Scientist: The target is a RelE/ParE family toxin from a Bacteroidaceae type II toxin-antitoxin system. Its site is mostly helical, with hydrophobic side chains flanked by glutamates.

Target sequence: MRVVFAPEVEEDLYGLIKILVEKEYLGTYPFAISYVEELIADIQQNIHSKLKKKAPAFFERYGKDMYYITYQRNSNTTWYIFFSVIGDTYFIKYITNNHVSGQYIF

Starting minibinder: SKLLHEVMMILIRIIIADSLEVLDAVNKEAQKVVDENKKRFPGEAKDLRGFVNKRAEVLRKKLQ

Computed backbone of the complex, before any changes:
């Protein structure tokens, strides 16, 4: 099983880290970076075992057969991981959370 | 700032690297940034090396 992150996800993660620090959810950049590192590790280790849901039609722009999982780190923050699957490889196309997700998703 | 963005993008690339080859390429970029800024930002340089080492250990375990 492989997990591959699309290049544009790098900017998604940077933007999310900035928001988490600036809105004081995580306090400092070193702490926010460690938080994201743990999220990435959890995705890479567990995405194959989580119940995936079909992504909304908006996400067809990223390709066919788009799915998402949710990952709740605490009572206030839910992460949404959007991906496609080909064989045993997961292609991560978009990452967001409930503090940002109203921008373009629903 | 521009330097913060550059450092953060490198850290993210380290975190998401899925092979030792990719990590090695990102580490070369990281070392360049460290060399250009080490007197001014020694804390950031230490952080980058720490993340590279941590990611390398994760990837090496996957090969076992």
């Amino acid at each position: 099983m492989r997990v591959v992150f699309a290049p544009e996800v790098e900017e998604d993660l940077y933007g999310l880290i900035k928001i988490l620090v600036e809105k004081e959810y995580l306090g400092t950049y070193p702490f926010a970076i460690s938080y994201v590192e743990e999220l990435i590790a959890d995705i890479q280790q567990n995405i194959h075992s989580k119940l995936k849901k079909k992504a909304p039609a908006f996400f067809e722009r990223y390709g066919k057969d788009m799915y998402y999982i949710t990952y709740q780190r605490n009572s206030n923050t839910t992460w949404y991981i959007f991906f496609s699957v080909i064989g045993d490889t997961y292609f991560i196309k978009y990452i967001t959370n409930n503090h940002v997700s109203g921008q373009y998703i629903f | 700032s521009k330097l913060l963005h550059e450092v953060m993008m490198i850290l993210i690339r380290i975190i998401i690297a899925d092979s030792l080859e990719v990590l090695d390429a990102v580490n070369k970029e990281a070392q360049k940034v460290v060399d250009e800024n080490k007197k001014r930002f020694p804390g950031e340089a230490k952080d980058l090396r720490g993340f590279v080492n941590k990611r390398a250990e994760v990837l090496r375990k996957k090969l076992q």

Colleague: Every structure and binding effect we discuss is computed, not measured.

Scientist: On helix 1, the binder's Ile16 rests against the target's Phe5, Glu10 and Ile40. What does Ile16→Tyr do?

Colleague: Computed binding goes down sharply, and no reliable pose emerges. The ring is probably too large for that space.

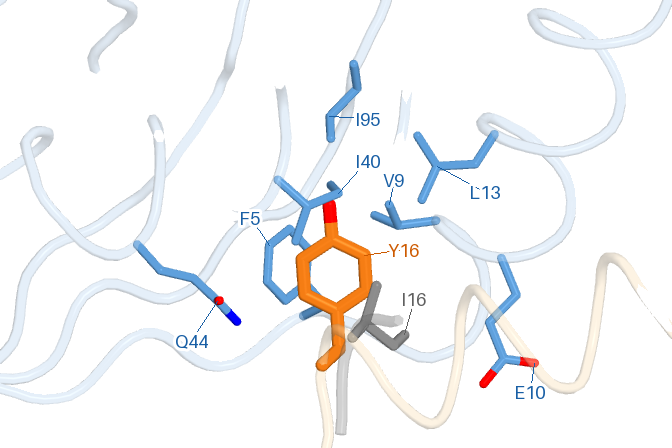
Ile16→Tyr on the earlier pose, with the old side chain gray, the new one orange and target residues, including Phe5, Glu10 and Ile40, blue. Each close-up shows one of several predicted models, with close polar atoms joined by dashes; the text counts only contacts that most of the models share.

Scientist: Ile12 touches the target's Glu10, Leu13, Tyr14 and Ile17. What about Ile12→Met?

Colleague: It is predicted to weaken binding, leaving the binder's placement uncertain. Methionine is also hydrophobic, so isoleucine's compact, branched shape may matter.

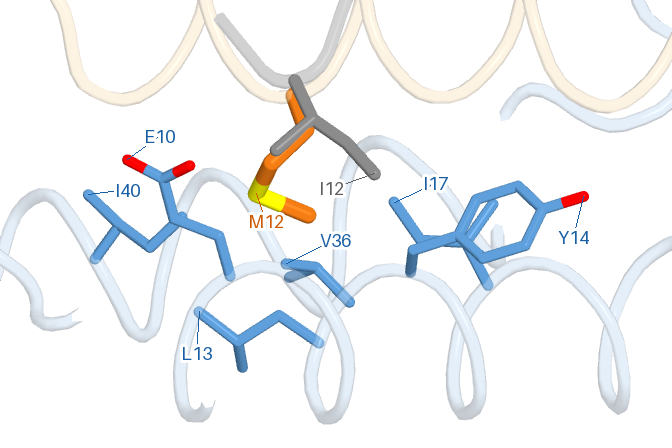
Ile12→Met among target Glu10, Leu13, Tyr14 and Ile17.

Scientist: On helix 3, Phe51 leans on the target's Ile33. And Phe51→Leu?

Colleague: Computed binding goes up, so this mutant becomes the template, the design we build on. Leucine touches target Pro30 as well as Ile33, and binder Arg55 also reaches Ile33. The smaller side chain may let the helix settle closer.

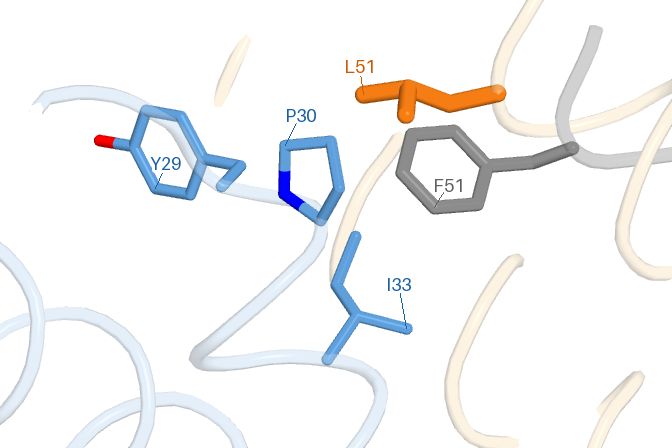
Phe51→Leu near target Tyr29, Pro30 and Ile33, with the old binder laid onto the new pose.

Scientist: Met9, on helix 1, lies across the target's Glu10, Glu11 and Tyr14. How does Met9→Lys fare?

Colleague: Computed binding drops. Lysine keeps only Tyr14 and pairs with neither glutamate, apparently giving up packing for nothing.

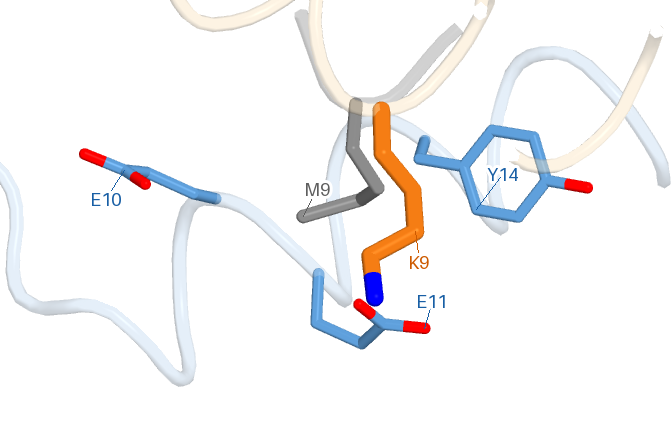
Met9→Lys beside target Glu10, Glu11 and Tyr14.

Scientist: And Met9→Leu, against those same three residues?

Colleague: That is predicted to weaken binding too. Leucine loses Tyr14 and only grazes the glutamates, perhaps lacking methionine's reach.

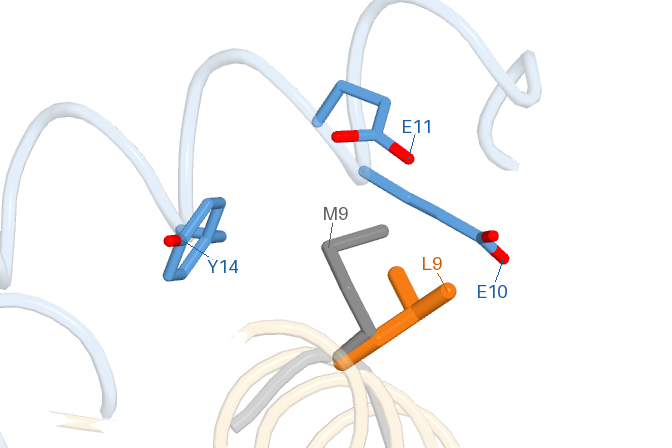
Met9→Leu beside target Glu10, Glu11 and Tyr14.

Scientist: Arg13, on helix 1, forms a salt bridge with the target's Glu10. What happens with Arg13→Tyr?

Colleague: Computed binding falls steeply, with no dependable pose. Tyrosine cannot supply the positive charge, which may be part of the cause.

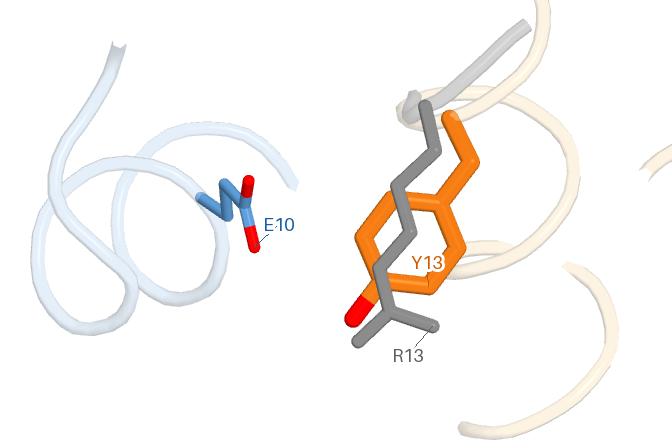
Arg13→Tyr beside target Glu10.

Scientist: Nearby, Ile15 meets the target's Glu37 and Ile40. What about Ile15→Tyr?

Colleague: Computed binding goes down. Tyrosine keeps both contacts and has a backbone hydrogen bond to target Gln44, but the pose shifts, and binder Met8 loses target Tyr29 and Ile33. Accommodating the ring seems to disturb packing elsewhere.

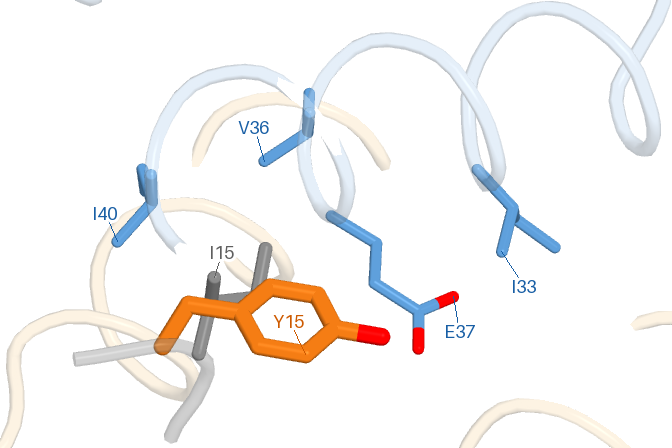
Ile15→Tyr near target Ile33, Val36, Glu37 and Ile40.

Scientist: Met8, on helix 1, nestles among the target's Tyr14, Tyr29 and Ile33. What does Met8→Phe do?

Colleague: Computed binding is about level, so the template stays. The ring keeps those partners and adds target Ile17, with no evident benefit.

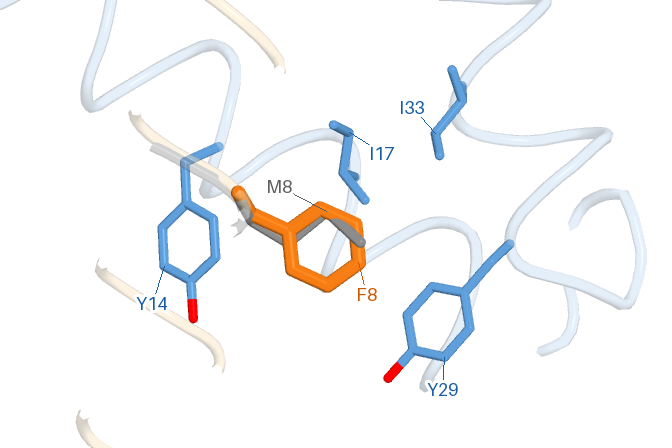
Met8→Phe among target Tyr14, Ile17, Tyr29 and Ile33.

Scientist: Arg55, on helix 3, lies against the target's Ile33 and Glu37, forming a salt bridge with the latter. And Arg55→Leu?

Colleague: The mutation is predicted to weaken binding. Leucine still touches both, and binder Lys62 gains a hydrogen bond to target Gln44, so the lost charge pair is the likely cost.

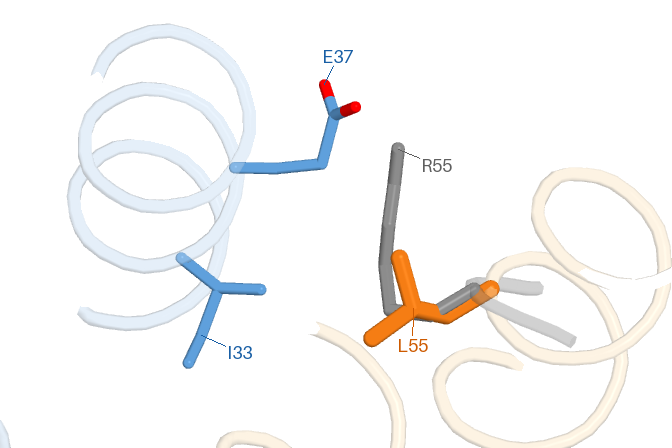
Arg55→Leu beside target Ile33 and Glu37.

Scientist: Leu51 covers the target's Pro30 and Ile33. How does Leu51→Trp compare?

Colleague: Computed binding hardly changes, and leucine stays. Tryptophan trades Pro30 for target Glu37, and binder Lys54 gains a salt bridge to that glutamate, while binder Leu4 and Arg55 lose packing. The gains and losses may cancel.

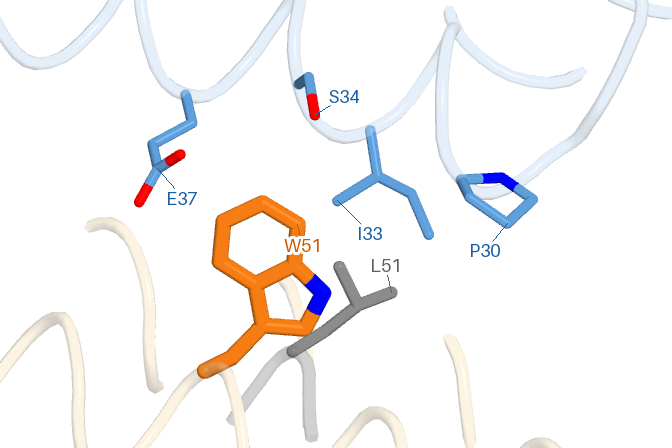
Leu51→Trp near target Pro30, Ile33 and Glu37, with the old binder laid onto the new pose.

Scientist: In this template, Ile12 touches the target's Glu10 and Leu13. What about Ile12→Phe?

Colleague: It is predicted to weaken binding greatly, and the mutant finds no convincing pose. A rigid ring probably cannot fit so close to the target helix.

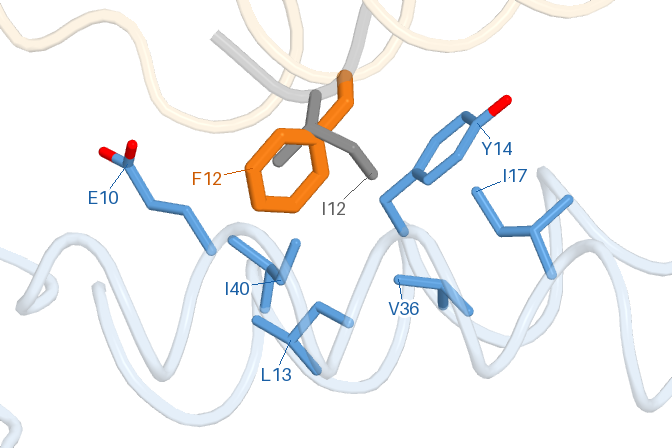
Ile12→Phe among target Glu10, Leu13, Tyr14 and Ile17.

Scientist: What does Arg13→Glu do, where arginine pairs with the target's Glu10?

Colleague: Computed binding goes down. Two negative charges now sit close together, presumably turning attraction into repulsion.

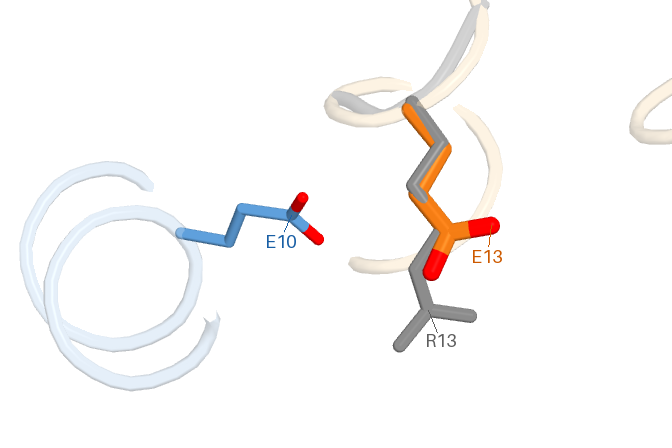
Arg13→Glu beside target Glu10.

Scientist: And Met9→Arg, where methionine spans the target's Glu10, Glu11 and Tyr14?

Colleague: Predicted binding weakens. Arginine keeps Tyr14 and forms a salt bridge with Glu11, but binder His5 loses its hydrogen bond to that glutamate. The new pair apparently does not repay this and the lost packing.

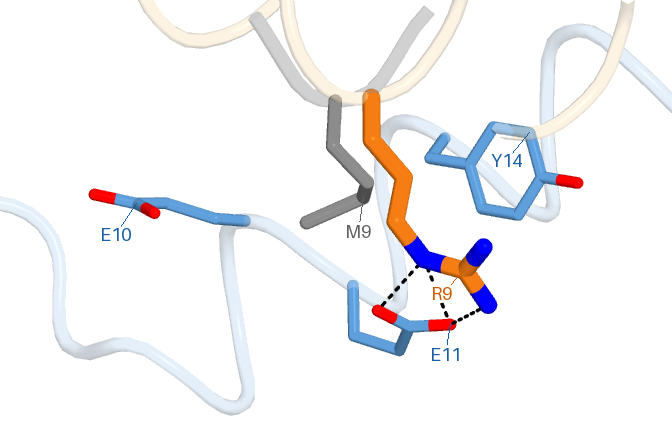
Met9→Arg beside target Glu10, Glu11 and Tyr14.

Scientist: How about Met9→His, on the same patch?

Colleague: Computed binding falls here too. Histidine touches only Tyr14, and is probably too short to cover the glutamates as well.

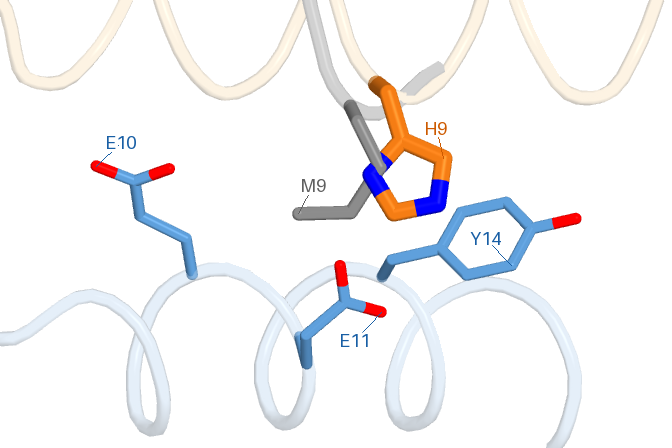
Met9→His beside target Glu10, Glu11 and Tyr14.

Scientist: And Met9→Phe, facing those same partners?

Colleague: The predicted loss of binding is large. With no trustworthy pose to inspect, I can only suggest that this surface suits a flexible chain better than a bulky ring.

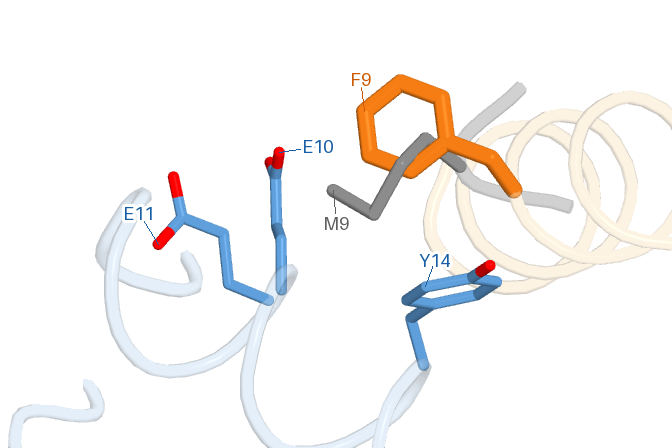
Met9→Phe beside target Glu10, Glu11 and Tyr14.

Scientist: Leu59, on helix 3, has no lasting contact with the target. What does Leu59→Ile do?

Colleague: Computed binding goes up sharply, and Ile59 joins Leu51 in the template. It merely brushes target Glu37, while binder Lys62 gains a hydrogen bond to target Gln44 and binder Asp18 a salt bridge to target Arg2. Both also appear in mutants that fare worse, so the contacts don't explain a gain this large.

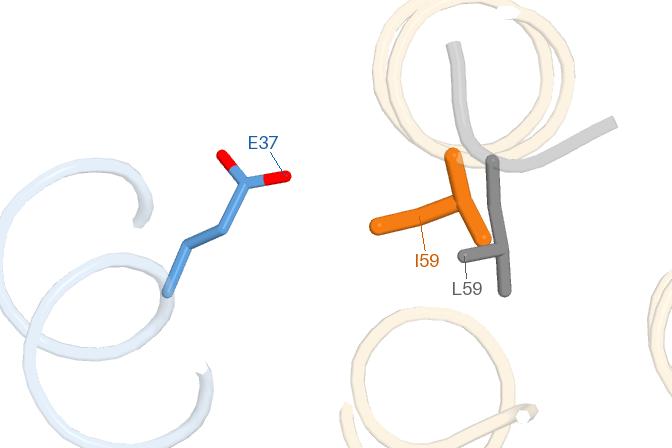
Leu59→Ile near target Glu37.

Scientist: Met8 now touches the target's Tyr14, Ile17, Tyr29 and Ile33. How does Met8→Phe fare on this template?

Colleague: Here it is predicted to weaken binding severely. The ring adds target Ala32, but binder Leu51 and Arg55 both lose Ile33, and binder Ile16 loses a backbone hydrogen bond to target Gln44. It may now crowd helix 3 away, so a mutation's effect can depend on its background.

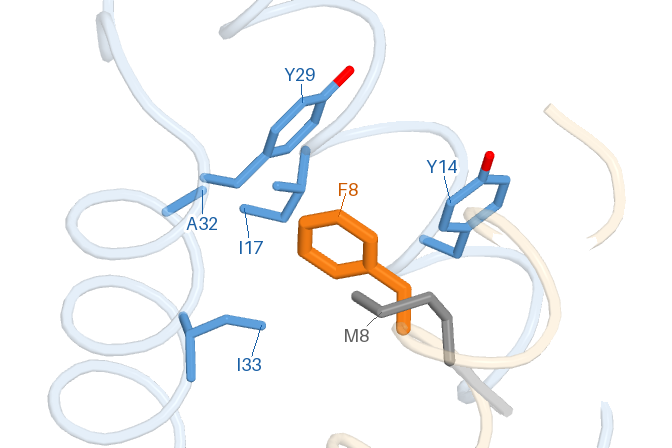
Met8→Phe among target Tyr14, Ile17, Tyr29, Ala32 and Ile33.

Scientist: Asp47, on helix 3, makes no consistent target contact. What about Asp47→Tyr?

Colleague: It is predicted to strengthen binding and enters the template. Tyrosine only skims target Tyr29 and Pro30. A ring may suit that hydrophobic edge better than a charge, though such light contact is thin evidence.

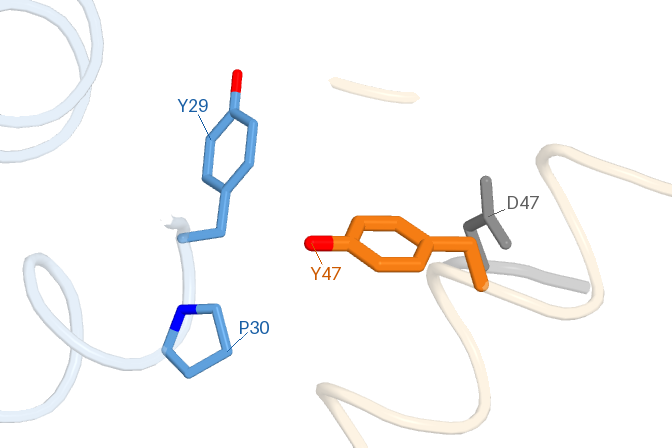
Asp47→Tyr near target Tyr29 and Pro30.

Scientist: Ile12 still sits against the target's Glu10 and Leu13. And Ile12→Tyr?

Colleague: Computed binding plunges, and the pose is unresolved. As with phenylalanine, the ring likely lacks room.

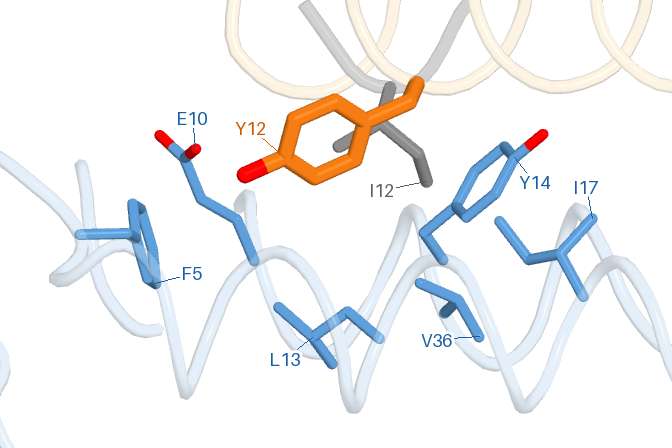
Ile12→Tyr among target Phe5, Glu10, Leu13 and Tyr14.

Scientist: Which design comes out best overall?

Colleague: The one carrying Phe51→Leu + Leu59→Ile + Asp47→Tyr. Its computed binding is far above the start's, and its interface is confidently predicted.

Final sequence: SKLLHEVMMILIRIIIADSLEVLDAVNKEAQKVVDENKKRFPGEAKYLRGLVNKRAEVIRKKLQ

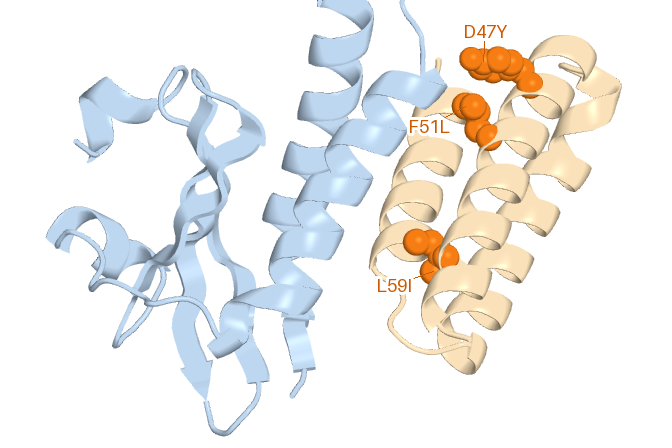
The final complex, with the target pale blue, the binder pale orange and side chains that differ from the start as orange spheres.

Scientist: So what does this target want from a binder?

Colleague: The predictions favor an aliphatic face on helix 1. That means compact isoleucines at binder positions 12, 15 and 16, against target Phe5, Glu10, Leu13 and Ile40, and flexible methionines at 8 and 9 around target Tyr14. They prefer arginine at binder positions 13 and 55, near target Glu10 and Glu37, although only the second salt bridge persists in the final model. On helix 3 they also favor isoleucine at 59, tyrosine at 47, and leucine at 51 over target Pro30 and Ile33, where tryptophan does about as well.

They argue against aromatic rings at binder positions 9, 12, 13, 15 and 16, and at 8 once Ile59 is present. They also disfavor trading the packing of binder Met9 for a charge, or placing an acid at position 13 beside target Glu10.